Side-chain substitutions in a nanobody against a DUF35 protein

The starting design is a 123-residue nanobody modelled against a DUF35 domain-containing protein from Pseudomonadota.

Nanobody: EVQLLESGGGEVQPGGSLRLSCAASGFTVSDYMMSWYRQAPGKQREWVSTITRRGVTVYAESVKGRFTISRDNAKNTLYLQMSSLRAEDTAVYYCAKVTYRPGTRGKLFDLYWGQGTLVTVKP

Target: MPGVEKGPGPDAVFAAKLAEGTFEIQKCGGCGTHVFHPRVICPACGGADLGWVTPTGRGTVYARTVVRRKPERGGDYNVVLVDLEEGVRMMSRIDGIAHDRIVAGLKVTASVGEGAEGEPAVVFLPEGGAQ

This is the structural model for those sequences.
Amino acid sequence: MPGVEKGPGPDAVFAAKLAEGTFEIQKCGGCGTHVFHPRVICPACGGADLGWVTPTGRGTVYARTVVRRKPERGGDYNVVLVDLEEGVRMMSRIDGIAHDRIVAGLKVTASVGEGAEGEPAVVFLPEGGAQ
Amino acid sequence: EVQLLESGGGEVQPGGSLRLSCAASGFTVSDYMMSWYRQAPGKQREWVSTITRRGVTVYAESVKGRFTISRDNAKNTLYLQMSSLRAEDTAVYYCAKVTYRPGTRGKLFDLYWGQGTLVTVKP
């Protein structure tokens, strides 16, 4: 509607923070649940008091798949689900390790890379750095 | 050795335009995320814009639609085209090279700063 000015939505807040190097996820002030994807309403309790907190950055691979792709289209890549210590699950990828060495239970640490469209995105590295 | 040299600052009238340059040496600009930051007198450093290795651009809300980040890979130079300048855009502008690091309680980036170039928008 014309004349309605809104501040940036939570997706835009997350993206801007990440572009300047800050990785934050939401935490509900009402029930304490951590939240990712960014939202306006807590999915656990329905409250609107969602703040931004810095997670530890540590996580564990829950699931992995390798998407096969021709070299001229960028080659094979992995897609993972990572459980952060805070209890949220993120879809991402692991850099710095051969795809076939990624297994469920692998410990990882958050970093920044480029997502599928070249945008800043959270990616993960094996704990202790690339292998 | 990594070096960043900003230039193109100066005085400009409100509504005017400037193009800032950041000549880089010791690394290839297209291999890194590159950013512009600014710091007004008495204020903390403020992020302005980032360009990713693949050329995707992201802007702070305060400058979106008015500023354009770009680079010239042949000249190894980062640019910030500023238009519709306002008094609140007065600041020292810094070019920054972004270096990734694993996050364990802090920022996921380390930043290498340039020396800065002053932009003054006249009252």

Residues are numbered sequentially along each chain, without an antibody numbering scheme. The nanobody's CDR2 meets the target's acidic turn between E114 and P120, while framework residue W47 lies on the target helix at A16, A19 and E20. CDR1 and CDR3 converge on target V112, and CDR3 extends to target G21, F23 and L125. All structures and effects on binding here come from a computer model's assessment of the interface, and none is measured. Each candidate is made from, and compared with, the best design so far, called the baseline.

The first candidate carries Y100P in CDR3, where the tyrosine rests against target V112 and G113. Predicted affinity rises, and this becomes the baseline. Proline keeps only the V112 contact, but backbone hydrogen bonds appear from binder R101 to target S111 and from binder R105 to target T56. Its ring restricts the backbone and probably helps set the loop in a shape that pairs with the target.

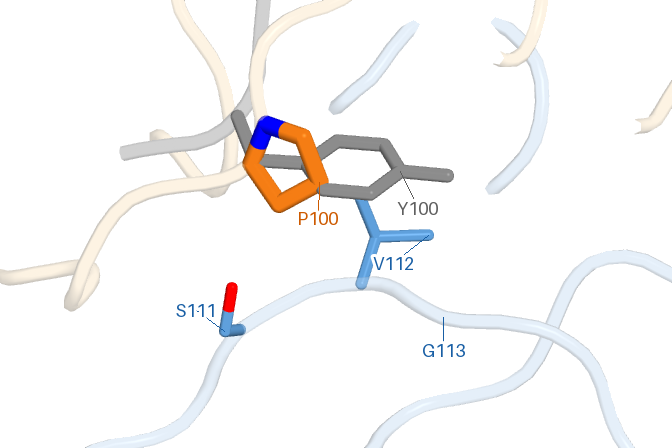
Y100P beside target S111, V112 and G113, with the old side chain in gray, the new one in orange and target residues in blue. Here and below, any dashes link polar atoms that lie close in one sampled model; the discussion ignores those that don't recur across predictions.

P102G+L108N alters a proline touching target T109 and L125, and a leucine that lies among target F23, A110, S111 and V112 while its backbone bonds to G21. By the model, this candidate is far less likely to bind. No reliable placement emerges. Lost loop stiffness and a polar amide in a hydrophobic site are both plausible causes.

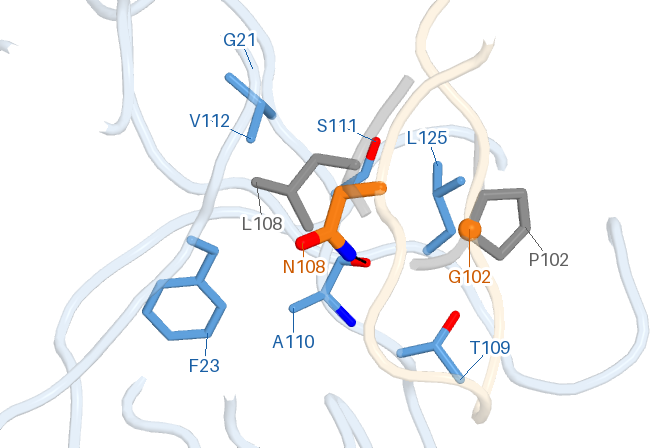
P102G+L108N with target F23, T109, V112 and L125.

P102L+G106F replaces the same proline along with a CDR3 glycine whose backbone hydrogen-bonds to that of target F23. Predicted affinity falls. Leucine reaches target L125 and G129, and phenylalanine meets target T54, but the backbone bonds to target F23 and T56 disappear. The new side-chain contacts apparently do not repay the lost pairing.

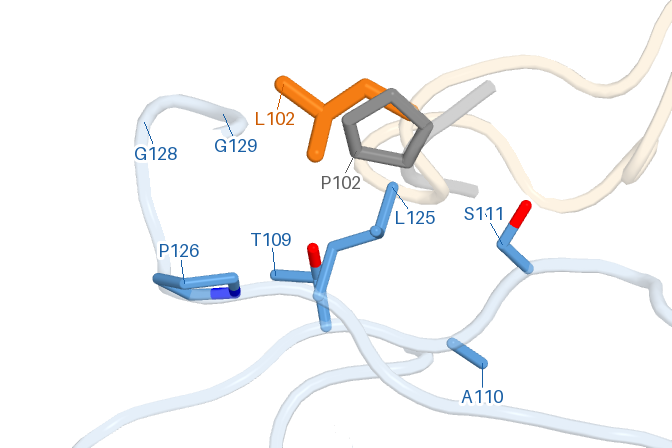
P102L near target T109, L125 and G129.

In CDR2, T52H+R54D changes a threonine that touches target E114 and P120 and bonds to the G118 backbone, plus an arginine that forms a salt bridge with target E114. The result is a steep fall in predicted affinity, with no dependable pose. Aspartate may be repelled by the acidic turn, and histidine may be too large for the threonine's place.

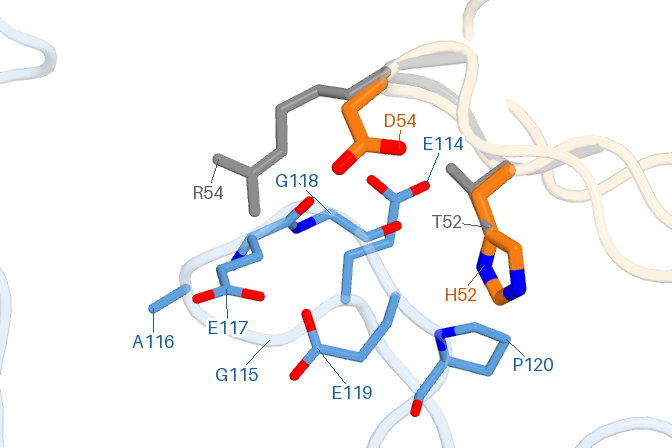
T52H+R54D overlaid on the baseline's pose, with target residues E114 through P120.

R53H+G106N replaces the neighboring arginine, which lies against target E114, and the glycine paired with target F23. Binding becomes much less likely in the model, which cannot settle on a complex. Histidine would offer the acidic turn less positive charge, and asparagine could distort CDR3, but their effects cannot be separated.

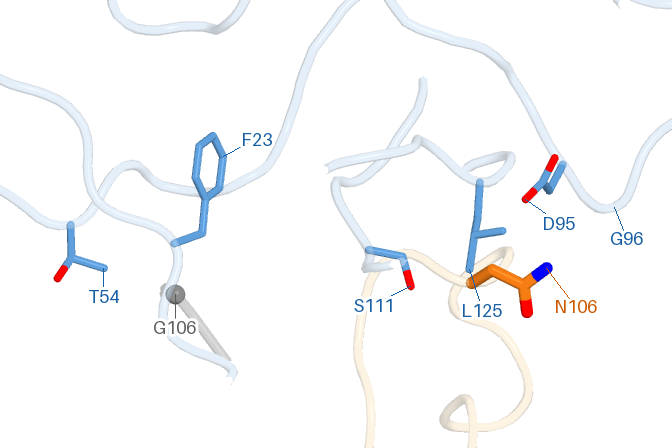
G106N overlaid on the baseline's pose, with target F23, T54 and S111.

K107Q changes a CDR3 lysine that only grazes target G21. Predicted affinity drops sharply, and the nanobody's position becomes uncertain. The contacts do not explain this result, which cautions against assuming that a lightly engaged residue is free to change.

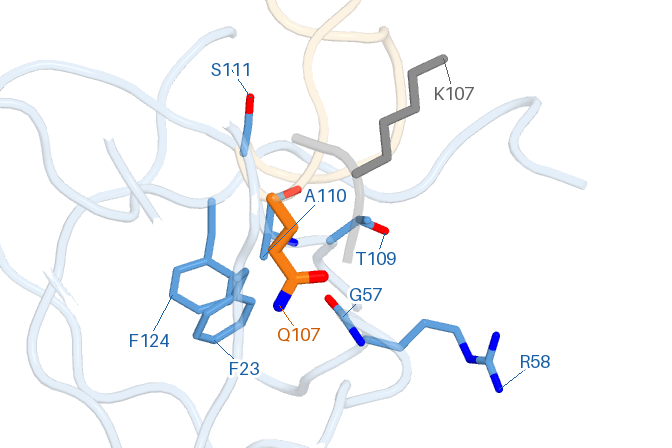
K107Q overlaid on the baseline's pose, with target F23, R58 and A110.

G103V+F109H acts on a glycine paired through its backbone with target A110, and a phenylalanine against target E20, G21 and V112. The model finds this candidate far more likely to bind, and both substitutions enter the baseline. Valine keeps the backbone bond and adds contact with target F23 and G57. Histidine and binder Y37 each hydrogen-bond to the backbone of target E20, although the bond to target T56 is lost. The gain may come from filling hydrophobic space, from better polar pairing at the helix end, or from both.

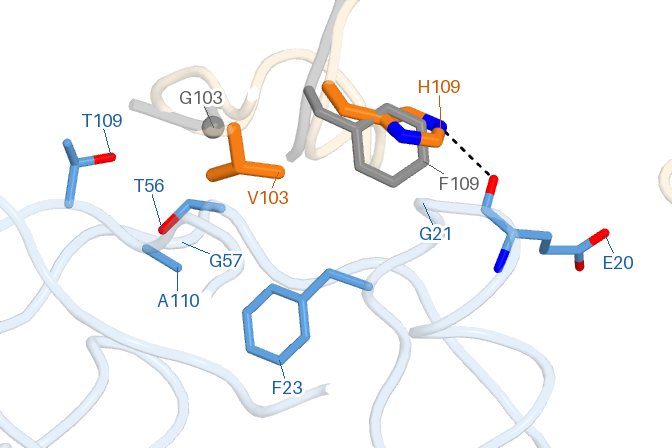
G103V+F109H with target E20, G21, F23, G57 and A110.

Next is M33W+R101K. The CDR1 methionine touches target V112, and the arginine bonds through its backbone to target S111. Predicted affinity rises, so the pair is carried forward. Tryptophan spreads across target V112, G113, E114 and P120 and hydrogen-bonds to E114, while lysine preserves the S111 bond. The broad indole ring is the likelier contributor, though it is not tested alone.

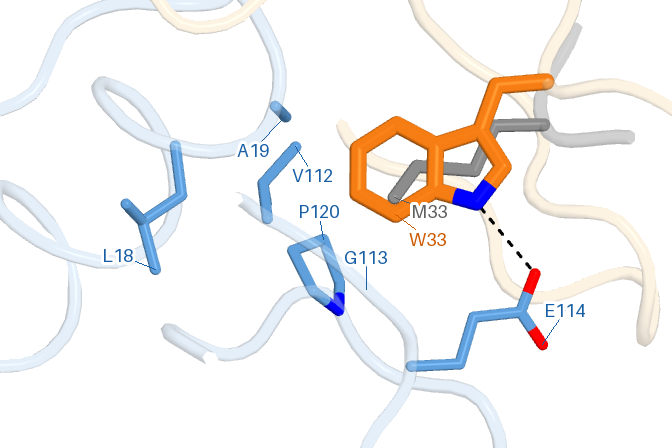
M33W among target V112, G113, E114 and P120.

G106A adds just a methyl group to the glycine paired with target F23. The modelled loss of affinity is large. Alanine makes no lasting target contact, and binder Y37 loses its bond to the target E20 backbone. The loop probably needs the close approach or unusual backbone angles that glycine allows, consistent with the earlier losses involving this position.

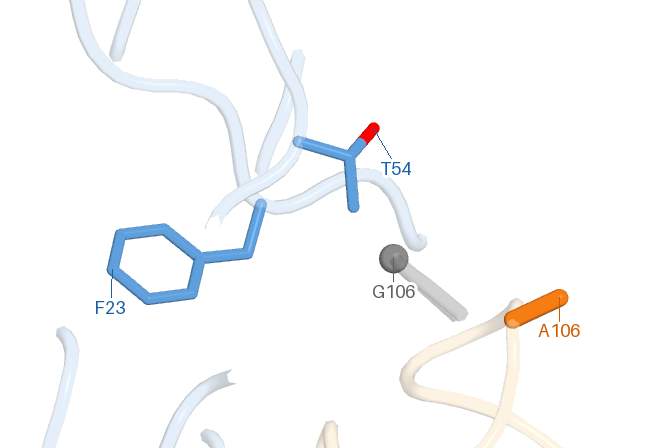
G106A near target F23 and T54.

T52I+K101T replaces the threonine bonded to the target G118 backbone and the lysine whose backbone bonds to target S111. This candidate is less likely to bind, by the model. The S111 bond survives, and isoleucine still touches target E114 and P120, but the G118 bond goes, as does the backbone bond from binder R54 to target E114. The small hydroxyl-bearing side chain at position 52 may help seat CDR2.

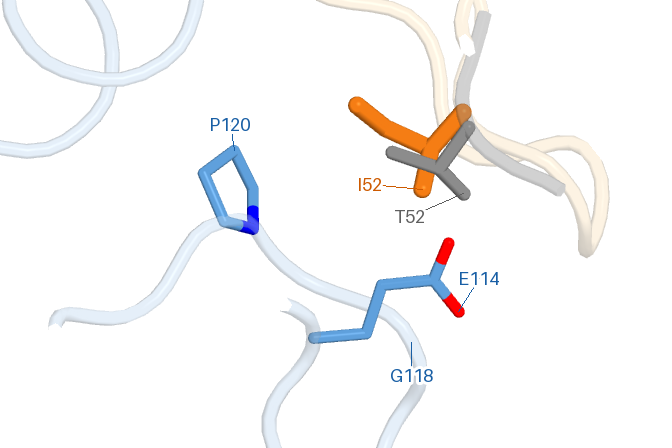
T52I with target E114, G118 and P120.

K101I+H109Q varies that lysine again, together with the histidine resting on target E20 and G21. Predicted affinity is about the same, and the baseline stays. Isoleucine retains the backbone bond to target S111, while glutamine touches target G21 and bonds to the E20 backbone. Position 101 seems to work mainly through its main chain, and glutamine appears to be a reasonable stand-in for histidine.

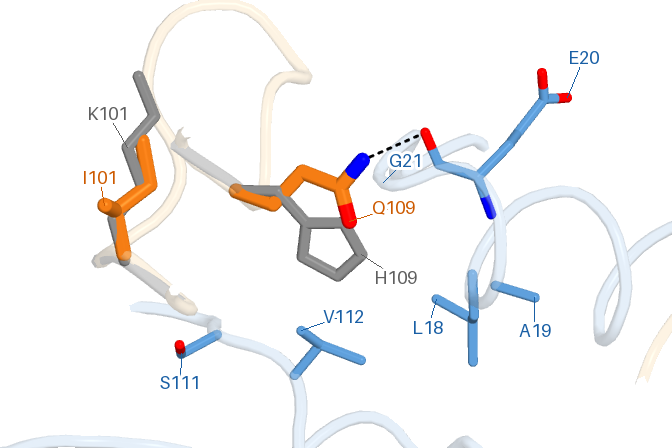
K101I+H109Q with target E20, G21 and S111.

P100V+H109G changes the same histidine and a proline that now only brushes target S111 and V112. Here predicted affinity falls a long way. Valine makes little contact, glycine holds none steadily, and binder Y37 shifts its bond away from the backbone of target E20. Removing the side chain at 109 while relaxing position 100 may leave CDR3 poorly supported.

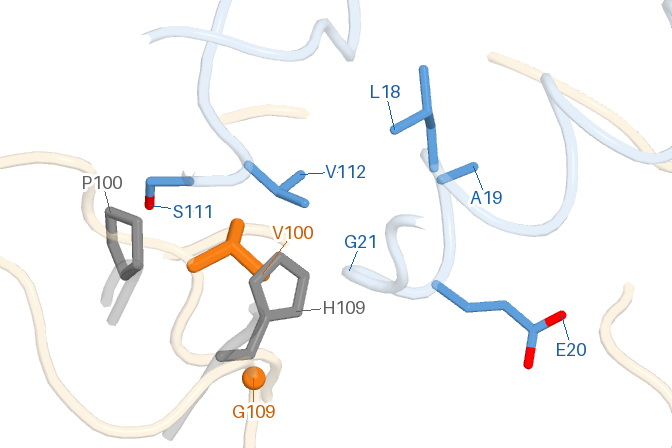
P100V+H109G with target E20, G21, S111 and V112.

R54F+G106K replaces the arginine that bridges to target E114 and bonds to the G115 and A116 backbones, along with the glycine paired with target F23. The model rates binding as far less likely. Phenylalanine lies against target E114 and G118 without those polar bonds, lysine finds no stable partner, and binder K101 loses its bond to target S111. Both loops appear to suffer, and the G106A result suggests that losing the glycine could account for much of the fall.

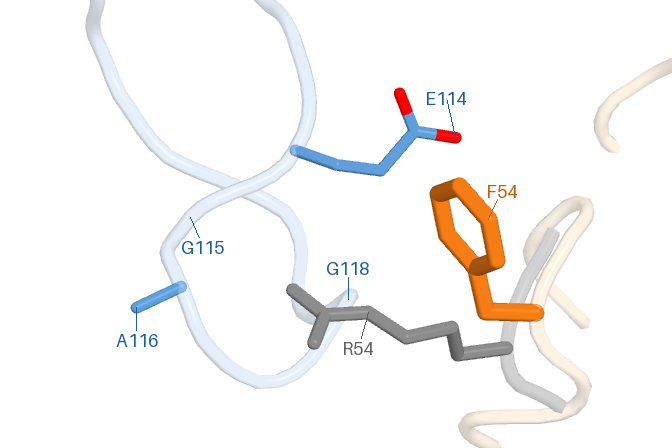
R54F beside target E114, G115, A116 and G118.

V58L lengthens a CDR2 side chain that sits on target A19 and P120. Predicted affinity holds level, and valine is retained. Leucine keeps both contacts and also reaches target A15, so there seems to be room here, with little reward for filling it.

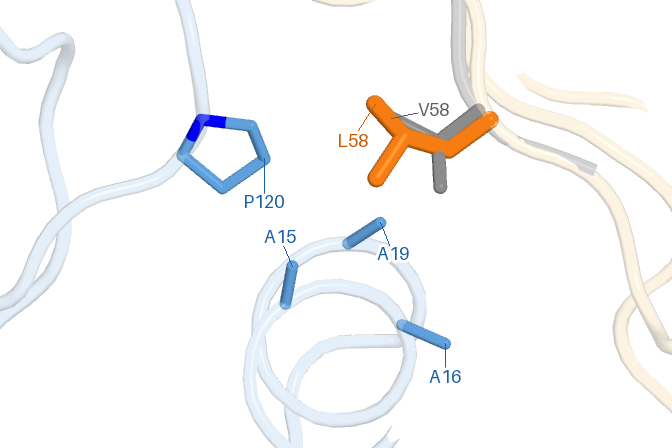
V58L with target A15, A16, A19 and P120.

P102A removes the ring that touches target T109 and L125. By the model, the candidate is about as likely to bind as the baseline, which stands. Alanine keeps only the T109 contact. The ring thus looks dispensable in this baseline, hinting that the earlier losses with P102G and P102L owe more to their partner substitutions.

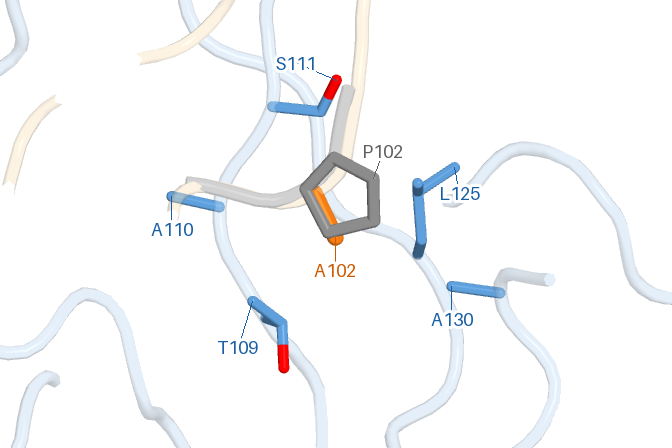
P102A near target T109 and L125.

K101R+V103G restores two starting residues, replacing the lysine bonded to target S111 and the valine against target F23, G57 and A110. Predicted affinity declines. Glycine keeps the backbone bond to target A110 but gives up the packing, and arginine only skims target S111. Since position 101 tolerates isoleucine in another candidate, the missing valine side chain is the more probable cause.

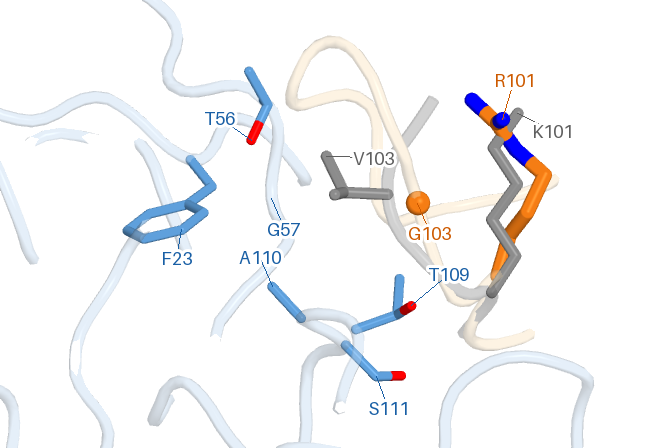
K101R+V103G with target F23, G57, A110 and S111.

R105G removes a long, charged CDR3 side chain that has only glancing contact with target T54. There is no appreciable change in predicted affinity, and the baseline is kept. Glycine is just as lightly engaged, suggesting that the arginine adds little to this interface.

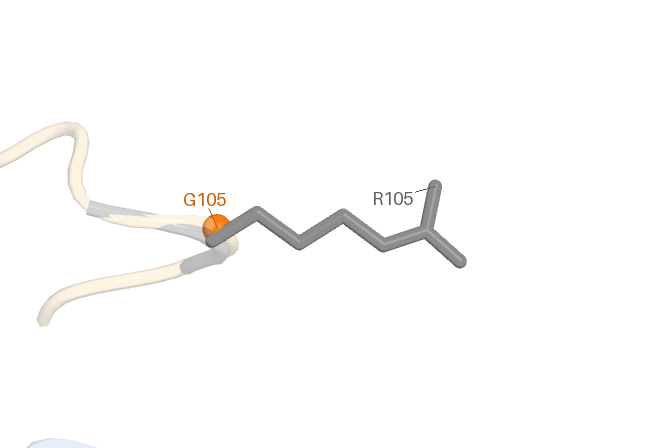
R105G, with no target residue close enough to be drawn.

K107S+L108S replaces the lysine near target G21 and the leucine nestled among target G21, T22, F23, S111 and V112. The model makes this candidate less likely to bind. Binder S107 has no persistent contact, and S108 hydrogen-bonds to the backbones of target G21 and F23 but loses the leucine's packing. Polar bonds seem a poor exchange for hydrophobic burial here, although K107Q shows that changing the lysine can matter by itself.

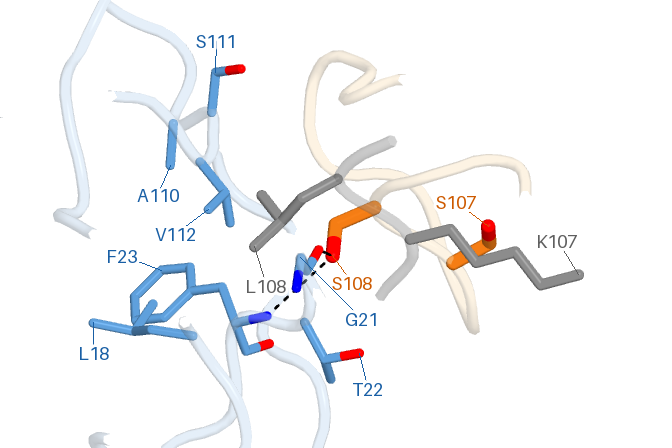
K107S+L108S with target G21, T22, F23, S111 and V112.

The best design overall carries M33W+Y100P+R101K+G103V+F109H. The model places it confidently and finds it far more likely to bind than the start.

Its sequence is: EVQLLESGGGEVQPGGSLRLSCAASGFTVSDYWMSWYRQAPGKQREWVSTITRRGVTVYAESVKGRFTISRDNAKNTLYLQMSSLRAEDTAVYYCAKVTPKPVTRGKLHDLYWGQGTLVTVKP

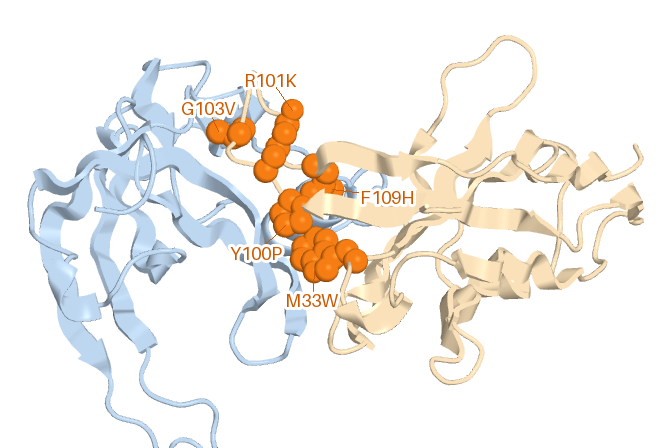
The whole final complex, with the target in pale blue, the binder in pale orange and side chains that differ from the start as orange spheres.

The predictions favor a binder that pairs its CDR3 backbone with target G21, F23, A110 and S111 and covers the nearby hydrophobic surface. On the binder, that means proline at 100, glycine at 106, nonpolar side chains such as valine at 103 and leucine at 108, and histidine or glutamine at 109. Around target E114, the favored binder residues are a broad tryptophan at 33, a small hydrogen-bonding threonine at 52 and arginines at 53 and 54. Binder Y37, W47 and T50 meet the target helix, though no candidate varies them.

Binder positions 58, 101, 102 and 105 accept at least some substitutions with little predicted effect. The predictions argue most directly against adding a side chain at 106 or exchanging K107 for glutamine. On the evidence of paired substitutions, they also disfavor glycine at 103 or 109, a polar residue at 108, greater bulk at 52, and loss of the positive charge that faces the target's acidic turn.